A methionine, its greasy side chain on a loop just past the end of a helix, was the landmark of this site on 2-C-methyl-D-erythritol 2,4-cyclodiphosphate synthase from the PVC group. Every structure and effect described here was predicted, and no binding measurements were involved.

Target sequence: MYVGIGYDIHRFVKDRKLILGGISFDHHSGLSGHSDADVVLHAIGDAILGAASLGDIGELFPDTDDKWKGISSQILLNKIMELVGEKGLHVNNVDVVFISQEPKISKQKKDMEKRISELLMVEPERVNVKATTNEGMDSIGRSESAAAQAVVTLTNNSKRS

Starting design, a 69-residue minibinder: GRLKRLRKKLKKLEKQFKVYKKLAKKVLAKHERQGYPKMSDEDTEIVPRYYEIKNKIRFTKYQIEDALQ

Modelled complex:
Amino acid sequence: MYVGIGYDIHRFVKDRKLILGGISFDHHSGLSGHSDADVVLHAIGDAILGAASLGDIGELFPDTDDKWKGISSQILLNKIMELVGEKGLHVNNVDVVFISQEPKISKQKKDMEKRISELLMVEPERVNVKATTNEGMDSIGRSESAAAQAVVTLTNNSKRS
Amino acid sequence: GRLKRLRKKLKKLEKQFKVYKKLAKKVLAKHERQGYPKMSDEDTEIVPRYYEIKNKIRFTKYQIEDALQ
């Protein structure tokens, strides 16, 4: 059993689509970045890479390489899953916290968990998505940014523990 | 049983993979020629699906090998 953590933060930008956990949200602002800037999937991807000792997203998908600039967060996660699968590992469970004043995610929580479980090839009961505010503190508390933190465990394909 | 279901799943995935591999190769080659712009909504459906199917094939093959042990 291997454990990894991931963290990601992005600024809100008005009149941009908001994608979180692979799900579109009806919100006045989205997150800035090279692509759809799905902060939830990025945190999960970093956690998976950490658990597999493969570094981090920035090392594997550097901003300086144009081929990654326009690629969706789902494609980046799929490529991470390819690398981890080639090492004979698979995801066991995921816990995610979305840290933002808005939007509230409670109505879409189950849809996010289902989409993440499909991407990670686990049962939906193995994925937990939760949210908290930053209590009005810092850029997140001023609704200028949103963050996510993820913890992932991996296990070997070949044997039961 | 489980092994028969996994082999059936693998055959279905491999059939889908042949289709999505062709489509995704065209989209990725176009994307490269254009200097890696932001993908269109249509291309964003094709390319993630291709990679998802590829990963599922790998995992299903591991499940089959595990069931044979």
């Amino acid at each position: 059993m291997y454990v990894g953590i991931g963290y990601d933060i992005h600024r809100f930008v008005k009149d941009r689509k908001l994608i979180l956990g692979g799900i579109s949200f009806d919100h006045h602002s989205g997150l800035s970045g090279h692509s759809d800037a799905d902060v939830v999937l990025h945190a999960i991807g970093d956690a998976i890479l950490g658990a597999a000792s493969l570094g981090d997203i920035g090392e594997l998908f550097p901003d300086t390489d144009d081929k990654w600039k326009g690629i969706s967060s789902q494609i980046l996660l799929n490529k991470i899953m390819e690398l981890v699968g080639e090492k004979g590992l698979h995801v066991n469970n995921v816990d995610v916290v979305f840290i933002s004043q808005e939007p509230k995610i409670s109505k879409q929580k189950k849809d996010m968990e289902k989409r993440i479980s499909e991407l990670l090839m686990v049962e939906p009961e193995r994925v937990n998505v939760k949210a908290t505010t930053n209590e009005g503190m810092d850029s997140i508390g001023r609704s200028e940014s949103a963050a996510a933190q993820a913890v992932v465990t991996l296990t070997n394909n070949s044997k039961r523990s | 049983g489980r092994l028969k279901r996994l082999r059936k799943k693998l055959k279905k995935l491999e059939k889908q993979f042949k289709v999505y591999k062709k489509l995704a190769k065209k989209v990725l080659a176009k994307h490269e020629r254009q200097g890696y712009p932001k993908m269109s909504d249509e291309d964003t459906e094709i390319v993630p699906r291709y990679y998802e199917i590829k990963n599922k094939i790998r995992f299903t093959k591991y499940q089959i090998e595990d069931a044979l042990q």

That methionine was the target's Met121, and the binder's second helix met it with Asn55, Lys56 and Phe59. Tyr51 lay along the target helix bearing Ile75, Asn78 and Lys79. Binder Glu52 formed a salt bridge with target Arg115, while Lys54 and Arg58 both paired with target Glu82. Each mutant was built on the best design so far, initially this one.

The first mutant, Asn55Gln with Arg58Trp and Phe59Tyr, was expected to weaken the complex. The binder settled differently. Gln55 hydrogen-bonded to target Asn78 but lost asparagine's grip on the backbone there and at Glu82. Trp58 traded a salt bridge for packing against the target's Met121 and Val122, and Tyr59 found no lasting partner.

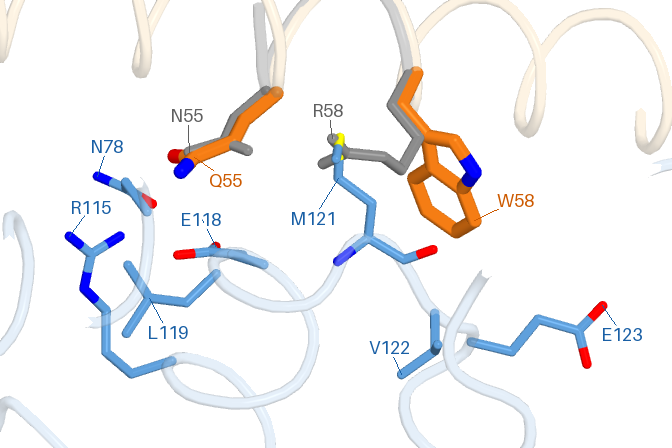
Asn55Gln and Arg58Trp near target Asn78, Met121 and Val122, with the old binder laid onto the new pose, old side chains gray, new ones orange and target residues blue. These views use one predicted model apiece and draw its polar contacts as dashes; the text counts only contacts that most of the models share.

With Tyr36Trp, Glu52Ala and Asn55Gln, predicted affinity fell far below the starting design's. No reliable pose emerged. Tyr36, on a binder loop, had rested against the target's Asp66 and Lys67. Enlarging it while removing the charge at 52 and lengthening the amide at 55 probably disturbed too much at once.

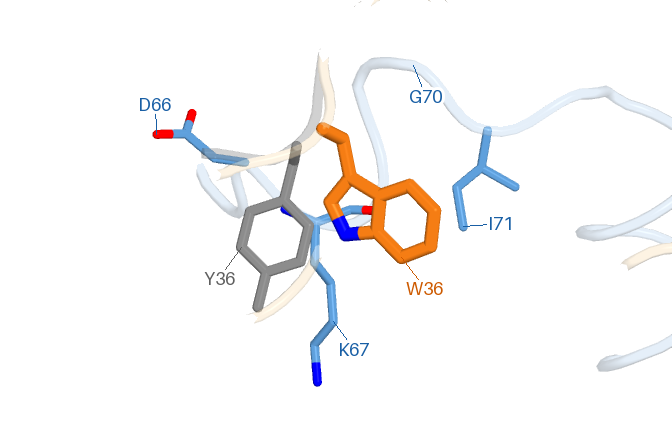
Tyr36Trp beside target Asp66 and Lys67, with the mutant laid onto the earlier pose.

The Glu52Ala, Lys54Glu mutant was modelled as a much worse binder, and its placement was uncertain. Alanine could not pair with target Arg115, and the charge reversal at 54 would have faced target Glu82 with another acid, a plausible source of repulsion.

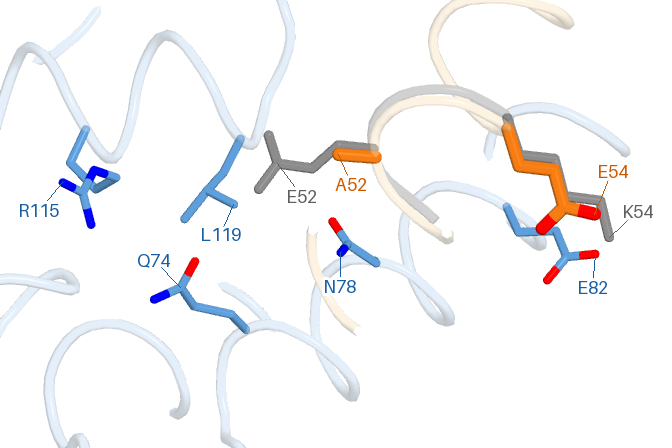
Glu52Ala and Lys54Glu with target Glu82, Arg115 and Leu119.

I'd call Pro37Ser with Met39Tyr and Phe59Ala a predicted loss. In the binder's loop, Pro37 had only grazed target Gly70, while Met39 leaned on Ile75. Alanine removed the ring that covered the target's His90 and Met121, which I suspect mattered, though there was no trustworthy pose to check.

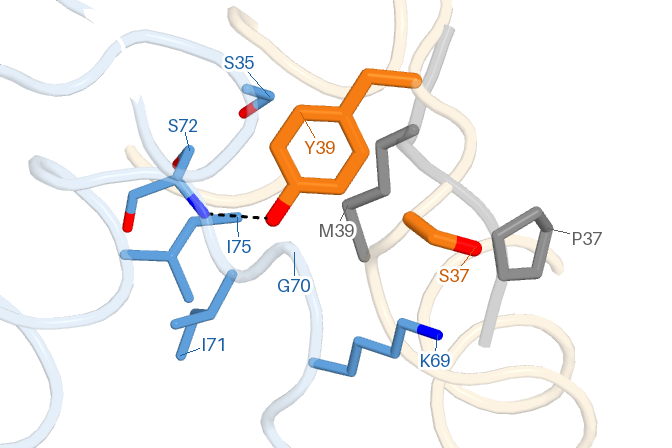
Met39Tyr and Pro37Ser near target Gly70 and Ile75.

Pairing Arg58Tyr with Phe59Ser was expected to weaken the complex greatly. The binder could not be placed with confidence. Tyrosine had no charge to offer target Glu82, and a small polar serine seemed a poor cover for Met121.

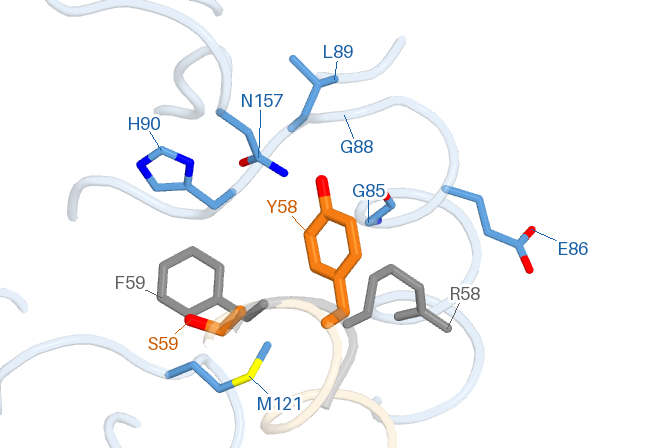
Arg58Tyr and Phe59Ser, laid onto the earlier pose, near target Gly85, His90 and Met121.

The computed affinity of Glu52Met with Arg58Met trailed that of the starting design. Both swaps gave up salt bridges. Met58 still lay against the target's Glu82 and Gly85, but Met52 merely brushed its surroundings. Binder Phe59 picked up target Met81 and Gly85 while Met39 left Ile75, so the added grease apparently did not repay the losses.

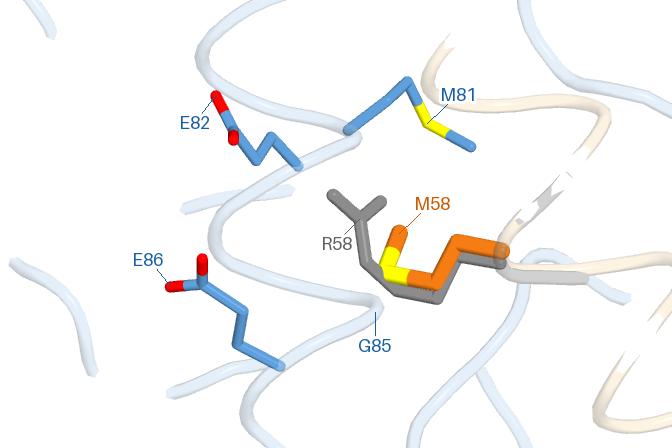
Arg58Met beside target Met81, Glu82 and Gly85.

Lys56Gly together with Arg58Glu gave a poorer predicted binder, with no settled pose. Glycine removed the chain that had lain against target Met121 and tends to loosen helices. Glutamate put a negative charge where arginine had paired with target Glu82. Either could have hurt.

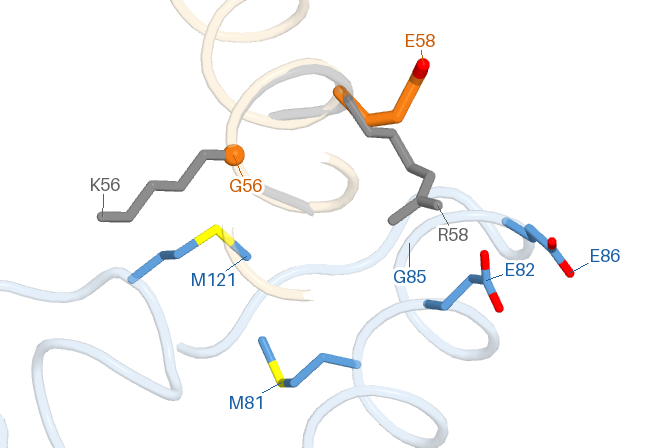
Arg58Glu and Lys56Gly with target Glu82 and Met121.

Tyr36Trp with Tyr51Val was a heavy loss in the model, and the docking became doubtful. Valine was presumably too short to span the target's Ile75, Asn78 and Lys79 as tyrosine had. However, tryptophan at 36 had now appeared in two failures and could not be cleared of blame.

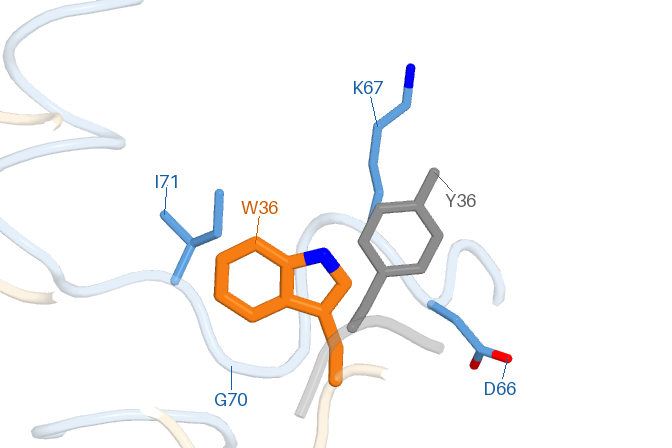
Tyr36Trp, laid onto the earlier pose, near target Asp66, Lys67 and Ile71.

Lys56Ile and Arg58Tyr were predicted to loosen the complex. Ile56 kept the contact with target Met121, and Tyr58 hydrogen-bonded to the backbone of Gly85 in place of the salt bridge to Glu82. Farther off, binder Tyr51 lost its hydrogen bond to Lys79 and Glu52 slipped off Leu119, suggesting a subtly shifted helix.

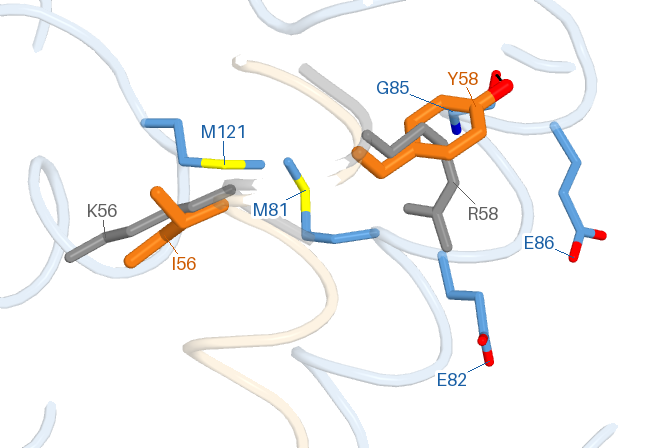
Arg58Tyr and Lys56Ile near target Glu82, Gly85 and Met121.

For Asn55Leu with Phe59Lys, computed affinity dropped sharply, and no convincing arrangement was found. Leucine could not make asparagine's hydrogen bonds to the target backbone, and lysine brought a charge to the patch at His90 and Met121. Both swaps looked chemically mismatched.

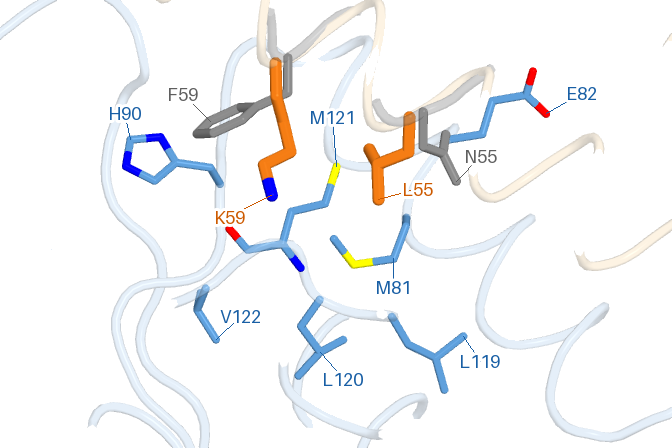
Asn55Leu and Phe59Lys, laid onto the earlier pose, with target Met81, Glu82, His90 and Met121.

The mutant carrying Tyr36Asp and Asp66Ser was modelled as a weaker binder, its position unresolved. The binder's own Asp66 had scarcely reached target Ser158. I would sooner suspect position 36, where a ring gave way to an acid close to the target's Asp66.

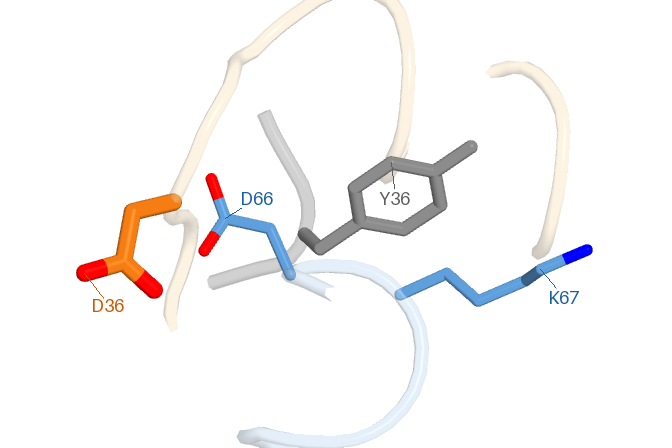
Tyr36Asp, laid onto the earlier pose, beside target Asp66 and Lys67.

I'd count Tyr51Phe with Glu52Asn as a predicted setback. Phe51 kept the ring's packing but, lacking a hydroxyl, lost the hydrogen bond to target Lys79. Asn52 gave up the salt bridge to Arg115 and made only glancing contacts, and binder Arg58 lost its bridge to Glu82. Nothing evidently replaced these polar links.

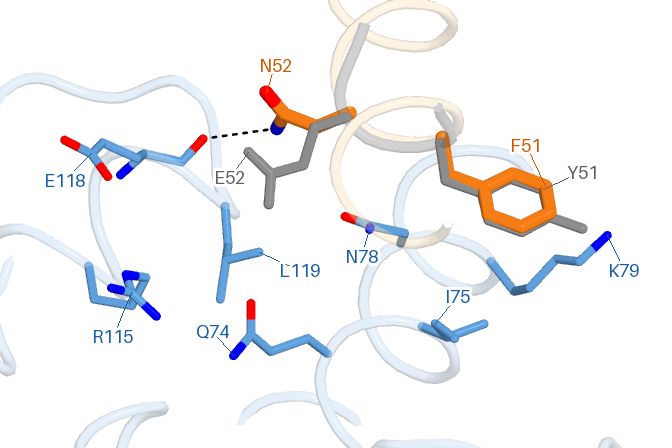
Tyr51Phe and Glu52Asn with target Ile75, Lys79, Arg115 and Glu118.

His31Gln, Tyr51Trp and Gln69Ser together were expected to destabilize the complex severely. No dependable pose remained. Binder His31 and Gln69 had been at the fringe of the interface, so the likelier culprit was tryptophan, bulkier than tyrosine and without its hydroxyl for target Lys79.

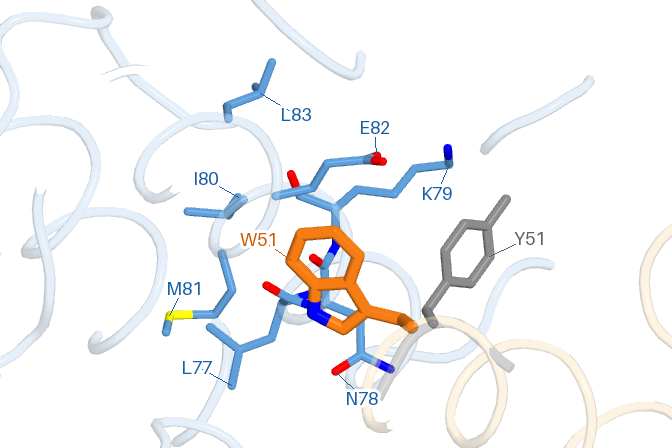
Tyr51Trp, laid onto the earlier pose, near target Asn78, Lys79 and Glu82.

Predicted affinity for Asn55Asp, Lys56Arg and Phe59Leu fell short of the starting design's. All three positions had touched target Met121, and the new geometry was unclear. Aspartate seemed the most suspect, since it could not donate hydrogen bonds to backbone carbonyls and brought a like charge toward target Glu82.

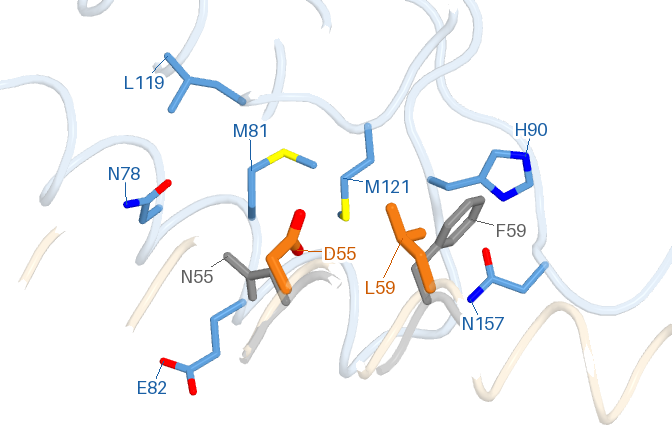
Asn55Asp and Phe59Leu, laid onto the earlier pose, with target Asn78, Glu82, His90 and Met121.

Glu52Asp with Phe59Leu made a far worse binder in the calculation, with no clear docking. The shorter acid may have failed to reach target Arg115, while leucine offered His90 and Met121 a smaller surface. The old contacts hardly explained so large an effect from such mild swaps.

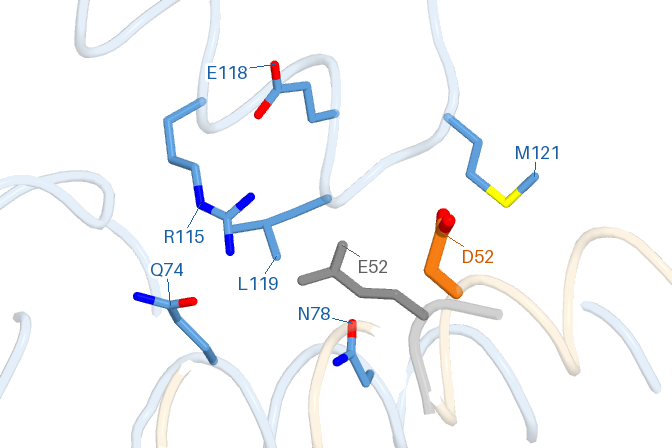
Glu52Asp near target Arg115, Glu118 and Leu119.

I'd call Pro48Val with Glu52Asn a large predicted win. Proline had touched target Ile75 and made a backbone hydrogen bond to Asn78, whereas Val48 lay against both Gln74 and Ile75. Asn52 now hydrogen-bonded to the backbone of target Glu118, and binder Glu45 took over the salt bridge to Arg115. Binder Asp41 also paired with target Lys17 and binder Asp66 reached Lys159, although Met39 left Ile75.

Removing a proline from within the helix may have let it seat better. Asn52 had lost alongside Phe51, so its value probably depended on context, but neither swap was tested alone. Both were carried forward in the new best design so far.

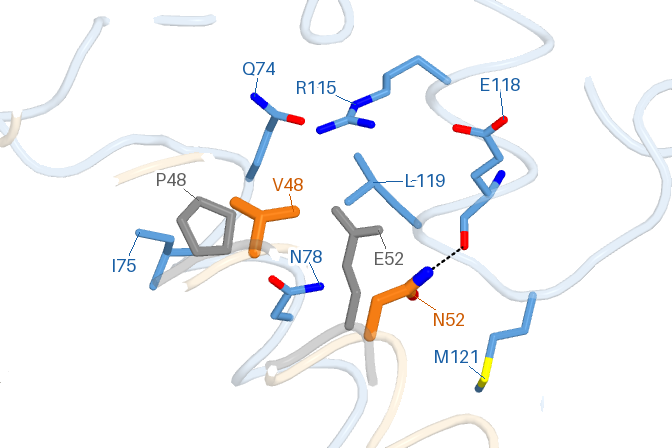
Pro48Val and Glu52Asn with target Gln74, Ile75, Arg115 and Glu118.

Adding Tyr36Phe, Lys54Gln and Phe59Leu was expected to strengthen the complex further. Phe36 kept the contacts with the target's Asp66 and Lys67, so the hydroxyl seemed dispensable. Leu59 lay on His90 and Met121, where phenylalanine had most recently touched His90 and Asn157. Gln54 and Arg58 both ended up without salt bridges to target Glu82, with Arg58 now resting against Glu86. The closer company with Met121 may have helped, though leucine had also featured in two losers. All three swaps were kept.

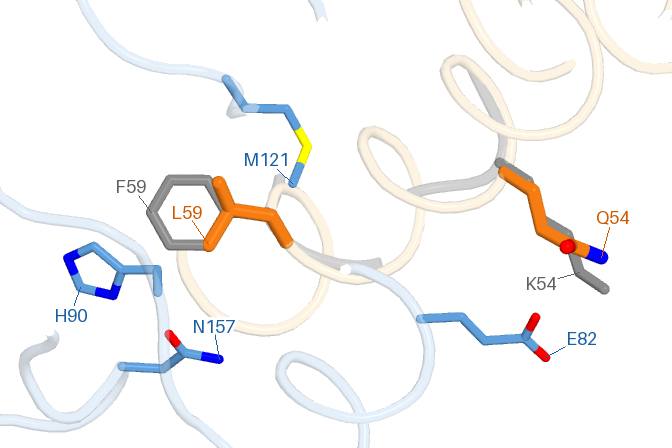
Phe59Leu and Lys54Gln near target Glu82, His90, Met121 and Asn157.

With Asp41Trp and Tyr51Glu, modelled affinity lagged far behind the best design so far. Trp41 lost the salt bridge to target Lys17 and found nothing steady instead. Glu51 formed a bridge to Lys79 but no longer covered Ile75. Binder Val48 gained a backbone hydrogen bond to Asn78, while Arg58 left Glu86. The new polar links apparently could not offset the lost ring and ion pair.

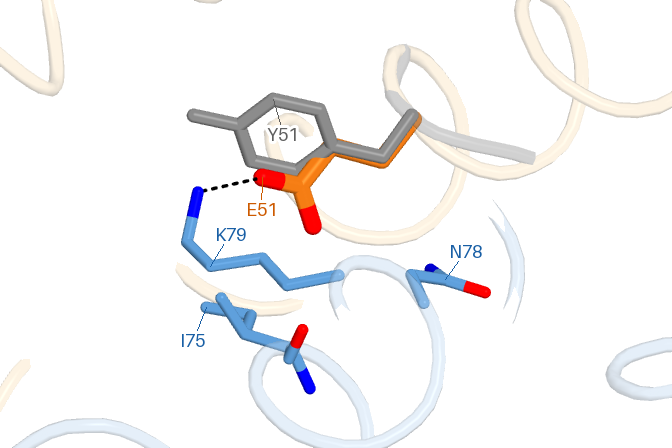
Tyr51Glu with target Ile75, Asn78 and Lys79.

The Glu45Asp, Lys56Arg mutant was predicted to bind about as well as the best design so far. The shorter Asp45 lost hold of target Arg115, while Arg56 stayed on Met121 and added a hydrogen bond to the backbone of Glu118. The effects may have cancelled, or both may have been small. Neither swap was kept.

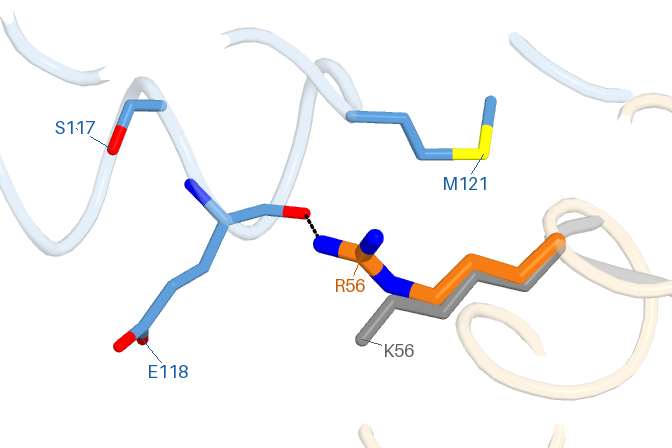
Lys56Arg near target Ser117, Glu118 and Met121.

The best design overall therefore carried Tyr36Phe, Pro48Val, Glu52Asn, Lys54Gln and Phe59Leu. It had a confidently modelled interface and was predicted to bind far better than the start.

Final design: GRLKRLRKKLKKLEKQFKVYKKLAKKVLAKHERQGFPKMSDEDTEIVVRYYNIQNKIRLTKYQIEDALQ

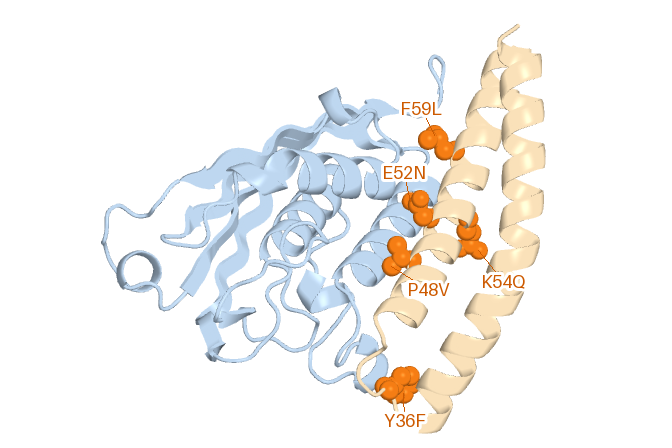
The whole final complex, with the target pale blue, the binder pale orange and side chains that differ from the start as orange spheres.

Because the swaps always came in groups, the lessons for single positions remained inferences. The predictions favored a binder helix covering two greasy spots on the target. At Ile75, that meant valines at binder positions 47 and 48 and tyrosine at 51, whose hydroxyl also reached Lys79. Around Met121 and His90, it meant leucine or phenylalanine at 59 and a long side chain at 56. Between them, asparagines at 52 and 55 held the target backbone at Glu118 and Asn78.

At the edges, the favored design had a six-membered aromatic ring at binder position 36, acids at 41 and 45 facing target Lys17 and Arg115, and arginine at 58 against Gly85 and Glu86. Salt bridges to target Glu82 appeared dispensable. The predictions argued against acids facing that glutamate, small or polar residues at 59, tryptophan or aspartate at 36, and replacing Tyr51 or Asn55.